# Substitutions in a nanobody designed against a DUF3194 protein

Target, a DUF3194 domain-containing protein from the TACK group: MPNVEEMLKKVQEATINYLMGLVQPKELIDACVSLSFEDGVLNVEVEVSLHETSLKKPTEIAKKVAQYALDLFDNIWREGLERGSLNKDGKKGQENSHNQPPEQ

Starting nanobody: QVQLQESGGGLVQPGGSLRLSCAASGSIADFNTMGWYRQDPGKGRELVALISRRGSTYYAGSVKGRFTISRDNAKNTVYLEMSSLKPEDTAVYYCNAEHYPSPGDWSEFWGQGTQVTVSS

Folding the sequences together gives this model.
Amino acid sequence: MPNVEEMLKKVQEATINYLMGLVQPKELIDACVSLSFEDGVLNVEVEVSLHETSLKKPTEIAKKVAQYALDLFDNIWREGLERGSLNKDGKKGQENSHNQPPEQ
Amino acid sequence: QVQLQESGGGLVQPGGSLRLSCAASGSIADFNTMGWYRQDPGKGRELVALISRRGSTYYAGSVKGRFTISRDNAKNTVYLEMSSLKPEDTAVYYCNAEHYPSPGDWSEFWGQGTQVTVSS
């Protein structure tokens, strides 16, 4: 089982970094990303306040940030399950540096 | 190619409840997110709630604690249960689905909308 607390911390840090890439420091008044986990699902809250001179819409930023967090959590959860499957002998993959064809 | 159809809108008094349904013409299991948006006349569309493939959720602050989004993959349907409705919730509600299996490979689908009117 993935360590949920560690996953939430990683998602929080990555999501805040993503948010900070969407705005200029001078236009950001406040930002808050809150994550809670209950019954196997993540609940995300995002609050963004921008300076009145900003041409960006806080609600569009909040959508992007929320979507990013939801996707990241789902991917980390899925990768944790796949890592267990790929490492059924109790060993880490010996070809952890061997990449697939040049896709993505 | 997937079609979304909302239903369940209507006229309700303040404090009332409604359940919106979004039925898809095909499988919803592989959509990365589905959600509900709403729009007042003459204004932009506002995100209300999102639900991920695994059931993780997001709610706009104005509806948190009052609205619940859920999905039923077997029925290819997403729901929005709305309670403690206020006149400010009056809008056309749209269902949305997004699929992005890889970077740069993105598609999105919208329903036609269902009117919710909260008025005494």

The site spans a target strand (Val41 to Val46) and a helical surface (Ala62 to Arg78). The nanobody's CDR2 lies along the strand and reaches the helix, which CDR1, CDR3 and the framework also contact. Numbering is sequential along each chain and follows no antibody scheme. All structures and binding effects here are predicted, not measured.

## CDR2 between helix and strand

Round 1 tests S52F, replacing a binder serine that hydrogen-bonds to target Asp74. Binding-wise, the variant is predicted to be impaired. It cannot be placed reliably on the target. Phenylalanine cannot supply the hydrogen bond, and its ring may crowd the helix.

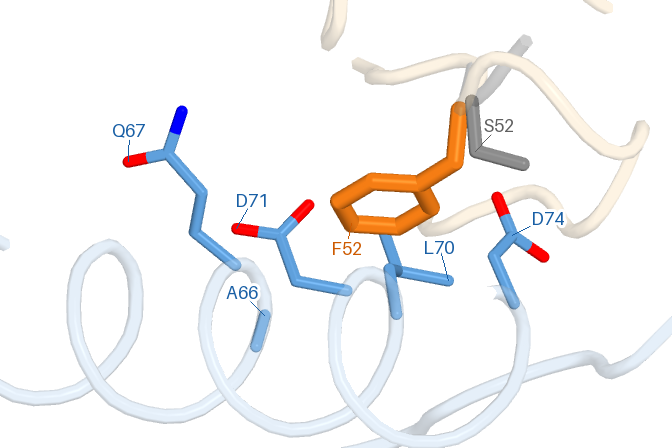
S52F overlaid on the earlier pose near Leu70, Asp71 and Asp74, with the old side chain gray, the new one orange and target residues blue. The close-ups each come from a single predicted structure, whose polar contacts are dashed; the text goes by what most predictions agree on, which may be fewer bonds.

Round 2 tests S56R. Binder Ser56 rests against target Leu42 and hydrogen-bonds to its backbone. Given S56R, the variant is expected to fall short of the running best in binding the target. Its pose is uncertain; a long, charged side chain probably fits poorly so close to the strand.

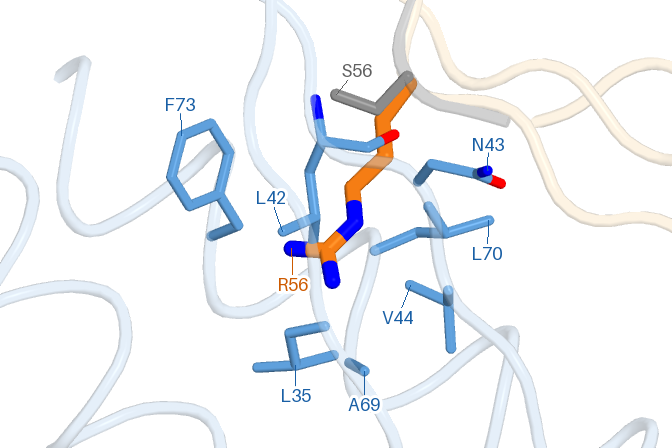
S56R overlaid on the earlier pose near target Leu42, Leu70 and Phe73.

In round 3, R54F replaces a binder arginine lying against target Asp74 and Trp77. The substitution is predicted to roughly preserve affinity. The ring contacts Asp74 and Arg78 instead, which suggests that the arginine's charge brings little net benefit.

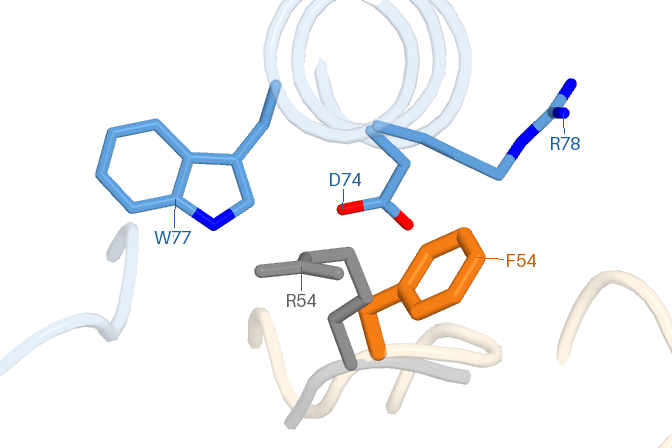
R54F with target Asp74, Trp77 and Arg78.

Round 4 tests Y58T. Binder Tyr58 covers target Val44, Val46 and Ala66, a nonpolar patch spanning strand and helix. Predicted binding is impaired. No dependable pose emerges, plausibly because threonine is too short to cover the patch.

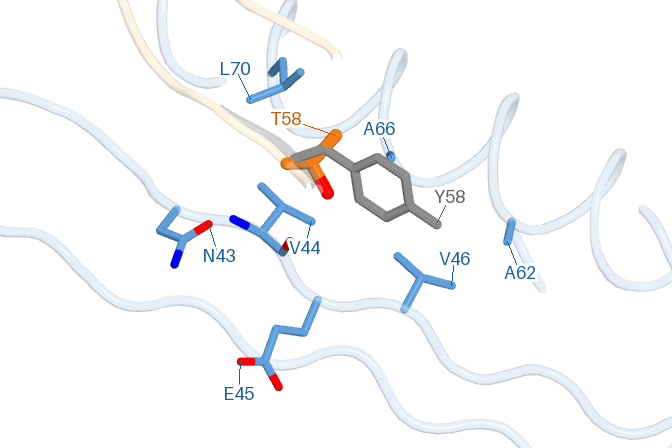
Y58T overlaid on the earlier pose near target Val44, Val46 and Ala66.

Round 5 tries Y58F at the same patch. The variant is expected to about equal the running best in binding. Phenylalanine keeps the tyrosine's contacts and also touches target Glu45, so in this background the ring appears to matter more than the hydroxyl.

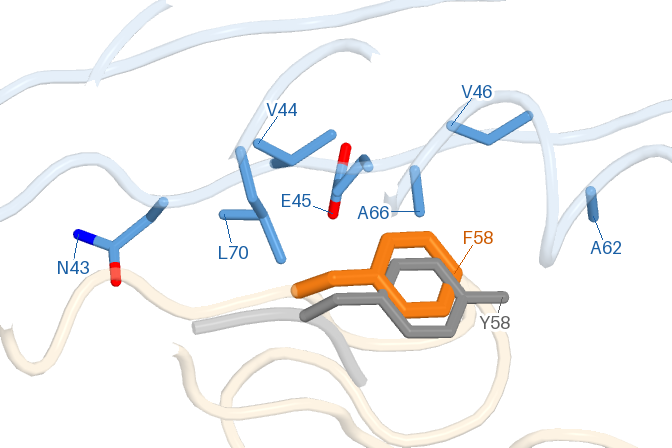
Y58F with target Val44, Glu45, Val46 and Ala66.

In round 6, S52T replaces the binder serine bonded to target Asp74. Compared with the running best, it is predicted to reduce affinity. The complex is not modelled with confidence. Threonine retains a hydroxyl, so the added methyl group may be enough to disturb the fit.

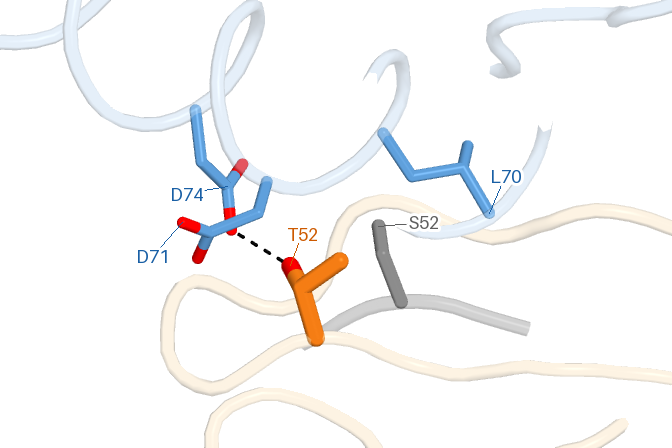
S52T with target Leu70, Asp71 and Asp74.

Round 7 tests S56N, where the binder serine meets the backbone of target Leu42. Modelled binding is greatly improved. Asparagine keeps the Leu42 contacts, reaches target Phe73 and hydrogen-bonds to Asp74, while binder Lys64 gains a hydrogen bond to target Asn43. The amide seems long enough to link strand and helix, yet compact enough to fit. S56N is carried forward in the running best.

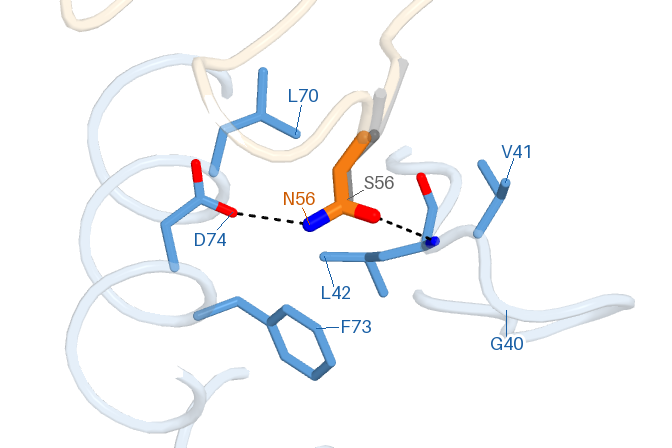
S56N with target Leu42, Phe73 and Asp74.

Round 8 tests S52W, again at the binder serine that bonds to target Asp74. The variant is expected to fall far short of the running best in binding. Its placement is unresolved, consistent with an indole too bulky for this space.

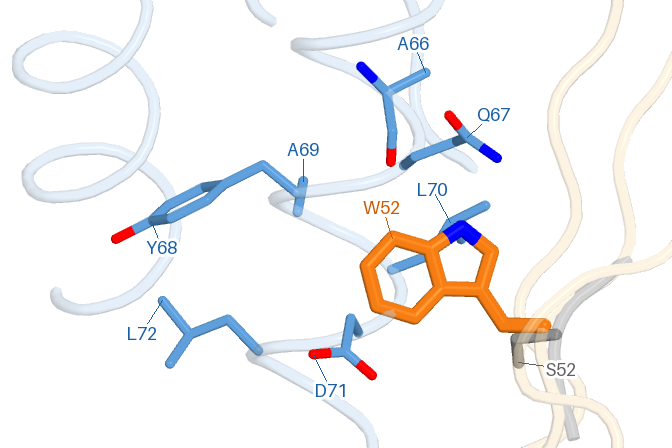
S52W overlaid on the earlier pose near target Gln67, Leu70 and Asp71.

## The loops along the helix

Round 9 tests Y100V in CDR3. Binder Tyr100 hydrogen-bonds to target Asp71 in the starting design but has no persistent target contact in the running best. The substitution is predicted to reduce affinity sharply, and no reliable pose is found. The contacts do not explain this; the tyrosine may support the loop's shape or engage the helix intermittently.

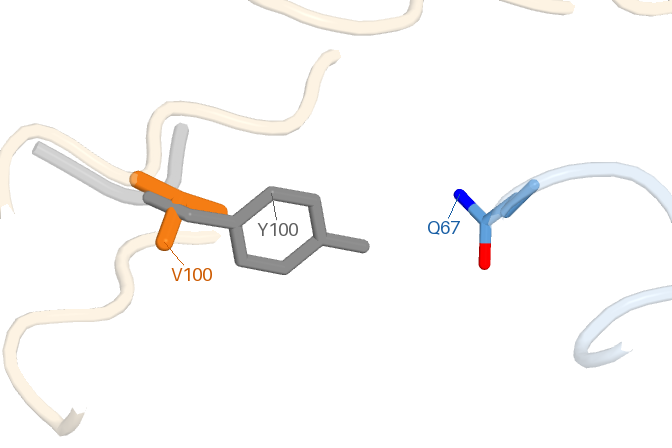
Y100V overlaid on the earlier pose near target Gln67.

In round 10, S52H replaces the CDR2 serine bonded to target Asp74. Binding is predicted to be impaired. Histidine lies against target Leu70, Asp71 and Asp74 and hydrogen-bonds to Asp71, and binder Arg54 gains a salt bridge to Asp74. However, binder positions 52 and 56 both lose their hydrogen bonds to Asp74, and the new contacts apparently do not compensate.

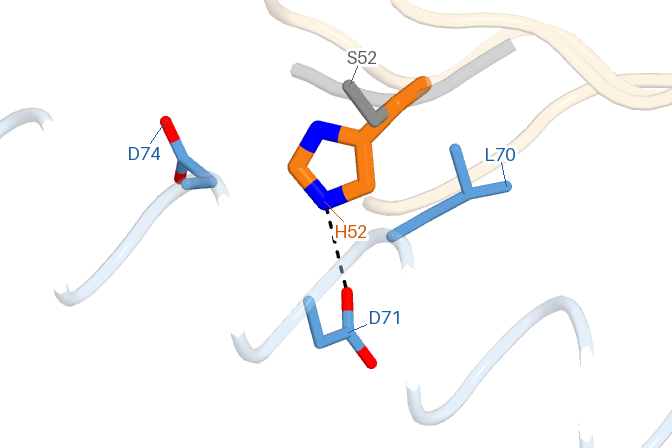
S52H with target Leu70, Asp71 and Asp74.

Round 11 tests H99R, at a CDR3 histidine with no lasting target contact. The variant is expected to surpass the running best in binding. The arginine makes no lasting contact either. Elsewhere, binder Arg53 no longer sits near the like-charged target Arg78, and binder Lys64 loses its packing against target Glu45. Reduced repulsion or attraction to the acidic target may contribute, but the contacts leave the cause open. H99R joins S56N in the running best.

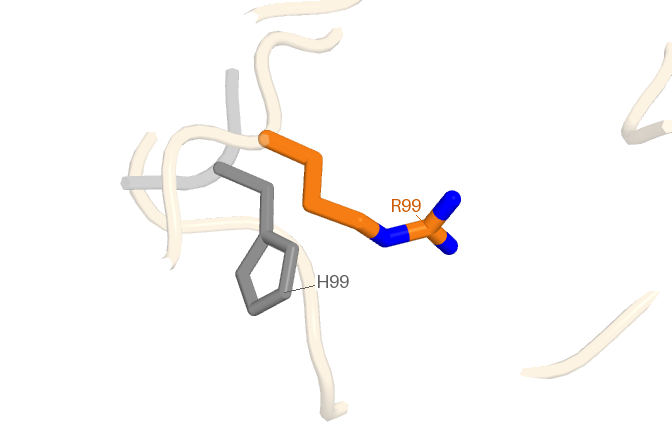
H99R, with no target residue close enough to be drawn.

## The strand side of CDR2

In round 12, Y58R replaces the binder tyrosine covering target Val44, Val46 and Ala66. It is predicted to reduce affinity greatly. The pose becomes uncertain, probably because a flexible, charged side chain is a poor cover for nonpolar surface.

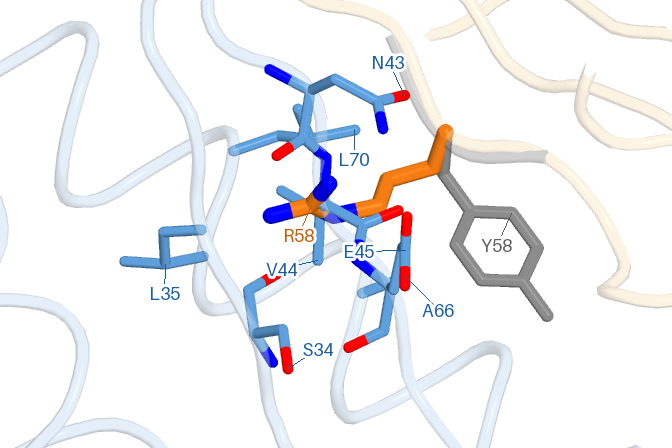
Y58R overlaid on the earlier pose near target Val44, Glu45 and Ala66.

Round 13 tests Y59E. Binder Tyr59 only grazes target Asn43 and Val44. Predicted binding is essentially unchanged. Glutamate hydrogen-bonds to Asn43, binder Lys64 regains its packing against target Glu45, and binder Tyr100 touches and hydrogen-bonds to target Gln67. The new polar bonds may merely replace bonds to water. Y59E is not retained.

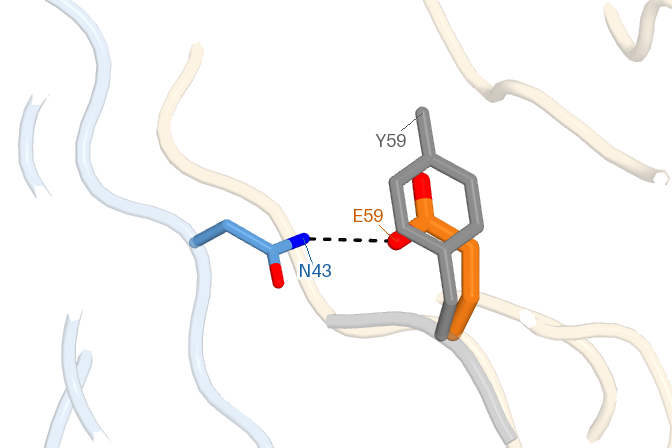
Y59E with target Asn43.

Round 14 tests Y58W, returning to the binder ring over target Val44, Val46 and Ala66. The variant is expected to bind far more weakly than the running best. No trustworthy pose results. Aromatic character alone seems insufficient, and the larger ring may not fit between strand and helix.

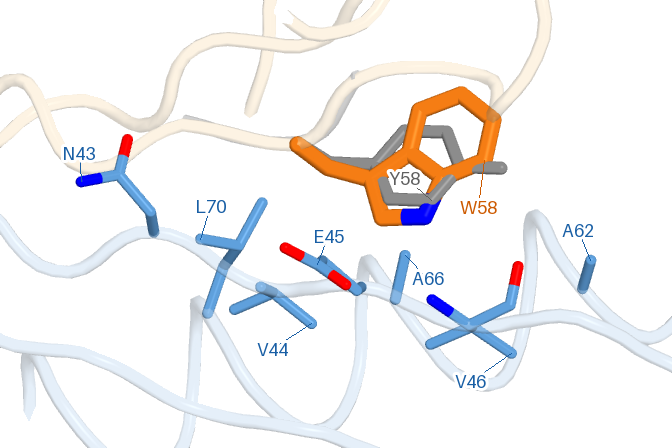
Y58W with target Val44, Val46, Ala66 and Leu70.

Round 15 revisits Y58F at that patch, now alongside S56N and H99R. This time it is predicted to reduce affinity. The ring still covers target Val44, Val46 and Ala66, and binder Lys64 gains packing against target Glu45, so the contacts do not account for the loss. The contrast with round 5 suggests that the hydroxyl's value depends on the rest of the design.

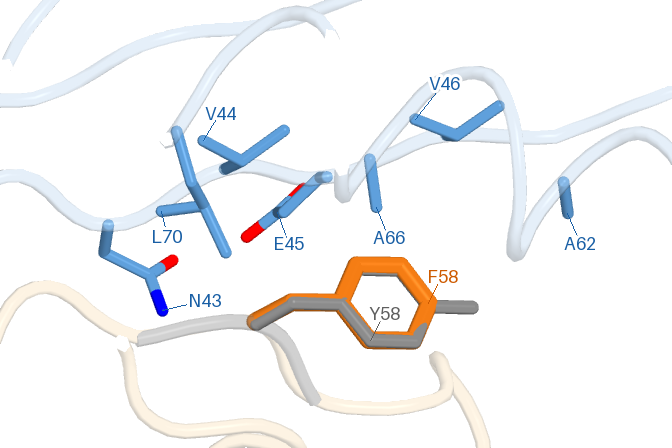
Y58F with target Val44, Val46 and Ala66.

## Charged residues facing the helix

Round 16 tests E98N. Binder Glu98 forms a salt bridge with target Lys63 and a hydrogen bond with Gln67. Modelled binding is severely impaired, and the nanobody has no well-defined placement. Shorter and uncharged, asparagine cannot form the salt bridge and may not reach Gln67.

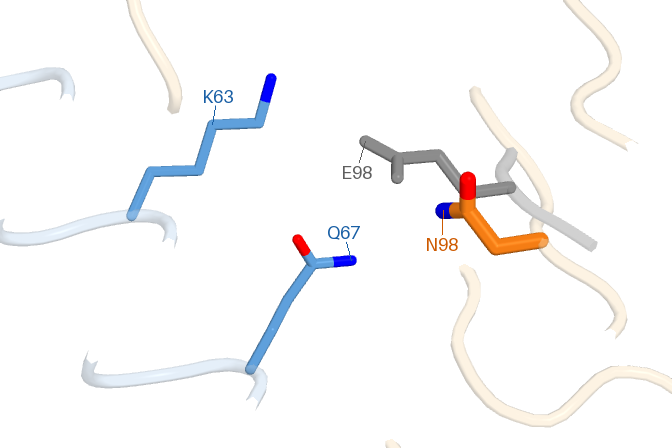
E98N with target Lys63 and Gln67.

In round 17, R54G removes the binder side chain lying against target Asp74 and Trp77. The variant is expected to surpass the running best in binding. The backbone of Gly54 hydrogen-bonds to Asp74, perhaps because glycine lets the loop adopt a more suitable turn. The gain comes although binder Arg53 again approaches target Arg78, binder Tyr37 loses its packing against target Lys63, and binder Tyr58 loses contact with target Val44. R54G is carried forward.

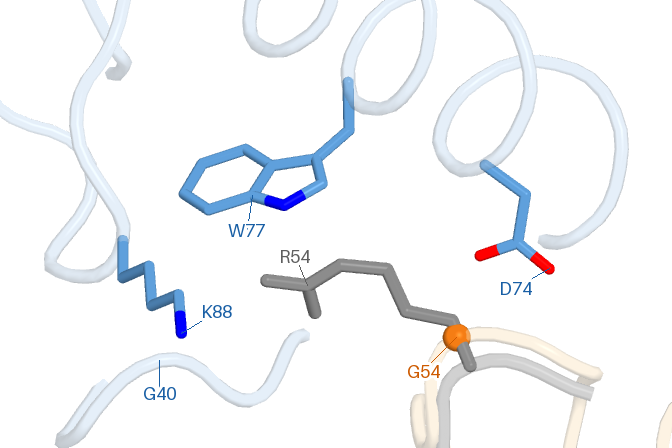
R54G with target Gly40, Asp74 and Trp77.

## The resulting design

The best design overall carries R54G/S56N/H99R. It is predicted to bind far better than the starting nanobody, with a confidently modelled interface.

Final nanobody: QVQLQESGGGLVQPGGSLRLSCAASGSIADFNTMGWYRQDPGKGRELVALISRGGNTYYAGSVKGRFTISRDNAKNTVYLEMSSLKPEDTAVYYCNAERYPSPGDWSEFWGQGTQVTVSS

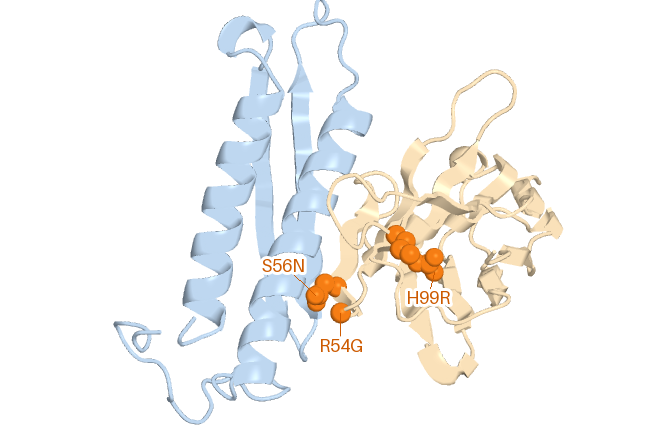
The final complex, with the target pale blue, the binder pale orange and the side chains that differ from the start as orange spheres.

## What the target wants from a binder

The predictions favor a compact, polar CDR2 around target Asp74, which takes hydrogen bonds from binder Ser52, Asn56 and the backbone at positions 53 and 54. Serine is preferred at 52, where every larger residue tried lowers predicted affinity. Glycine is preferred at 54, and asparagine at 56, where it also connects to the target strand.

The nonpolar patch around target Val46 and Ala66 favors tyrosine at binder position 58. Phenylalanine is tolerated in only one of the backgrounds tested. On the helix, target Lys63 and Gln67 favor the charge and reach of binder Glu98. Arg99 and Tyr100 are also favored, for less clear reasons, although Tyr100 hydrogen-bonds to target Asp71 in the final model.

Other contacts persist but are not tested by substitution. Binder Thr57 pairs its backbone with the target strand, Lys64 forms a salt bridge with target Glu45, and Thr33, Tyr37, Leu47 and Leu50 meet the helix.

The predictions argue against added bulk at 52, arginine at 56, a short, charged or oversized residue at 58, and loss of the acid at 98 or the tyrosine at 100. Extra contacts alone do not ensure better predicted binding, especially when they displace hydrogen bonds to target Asp74.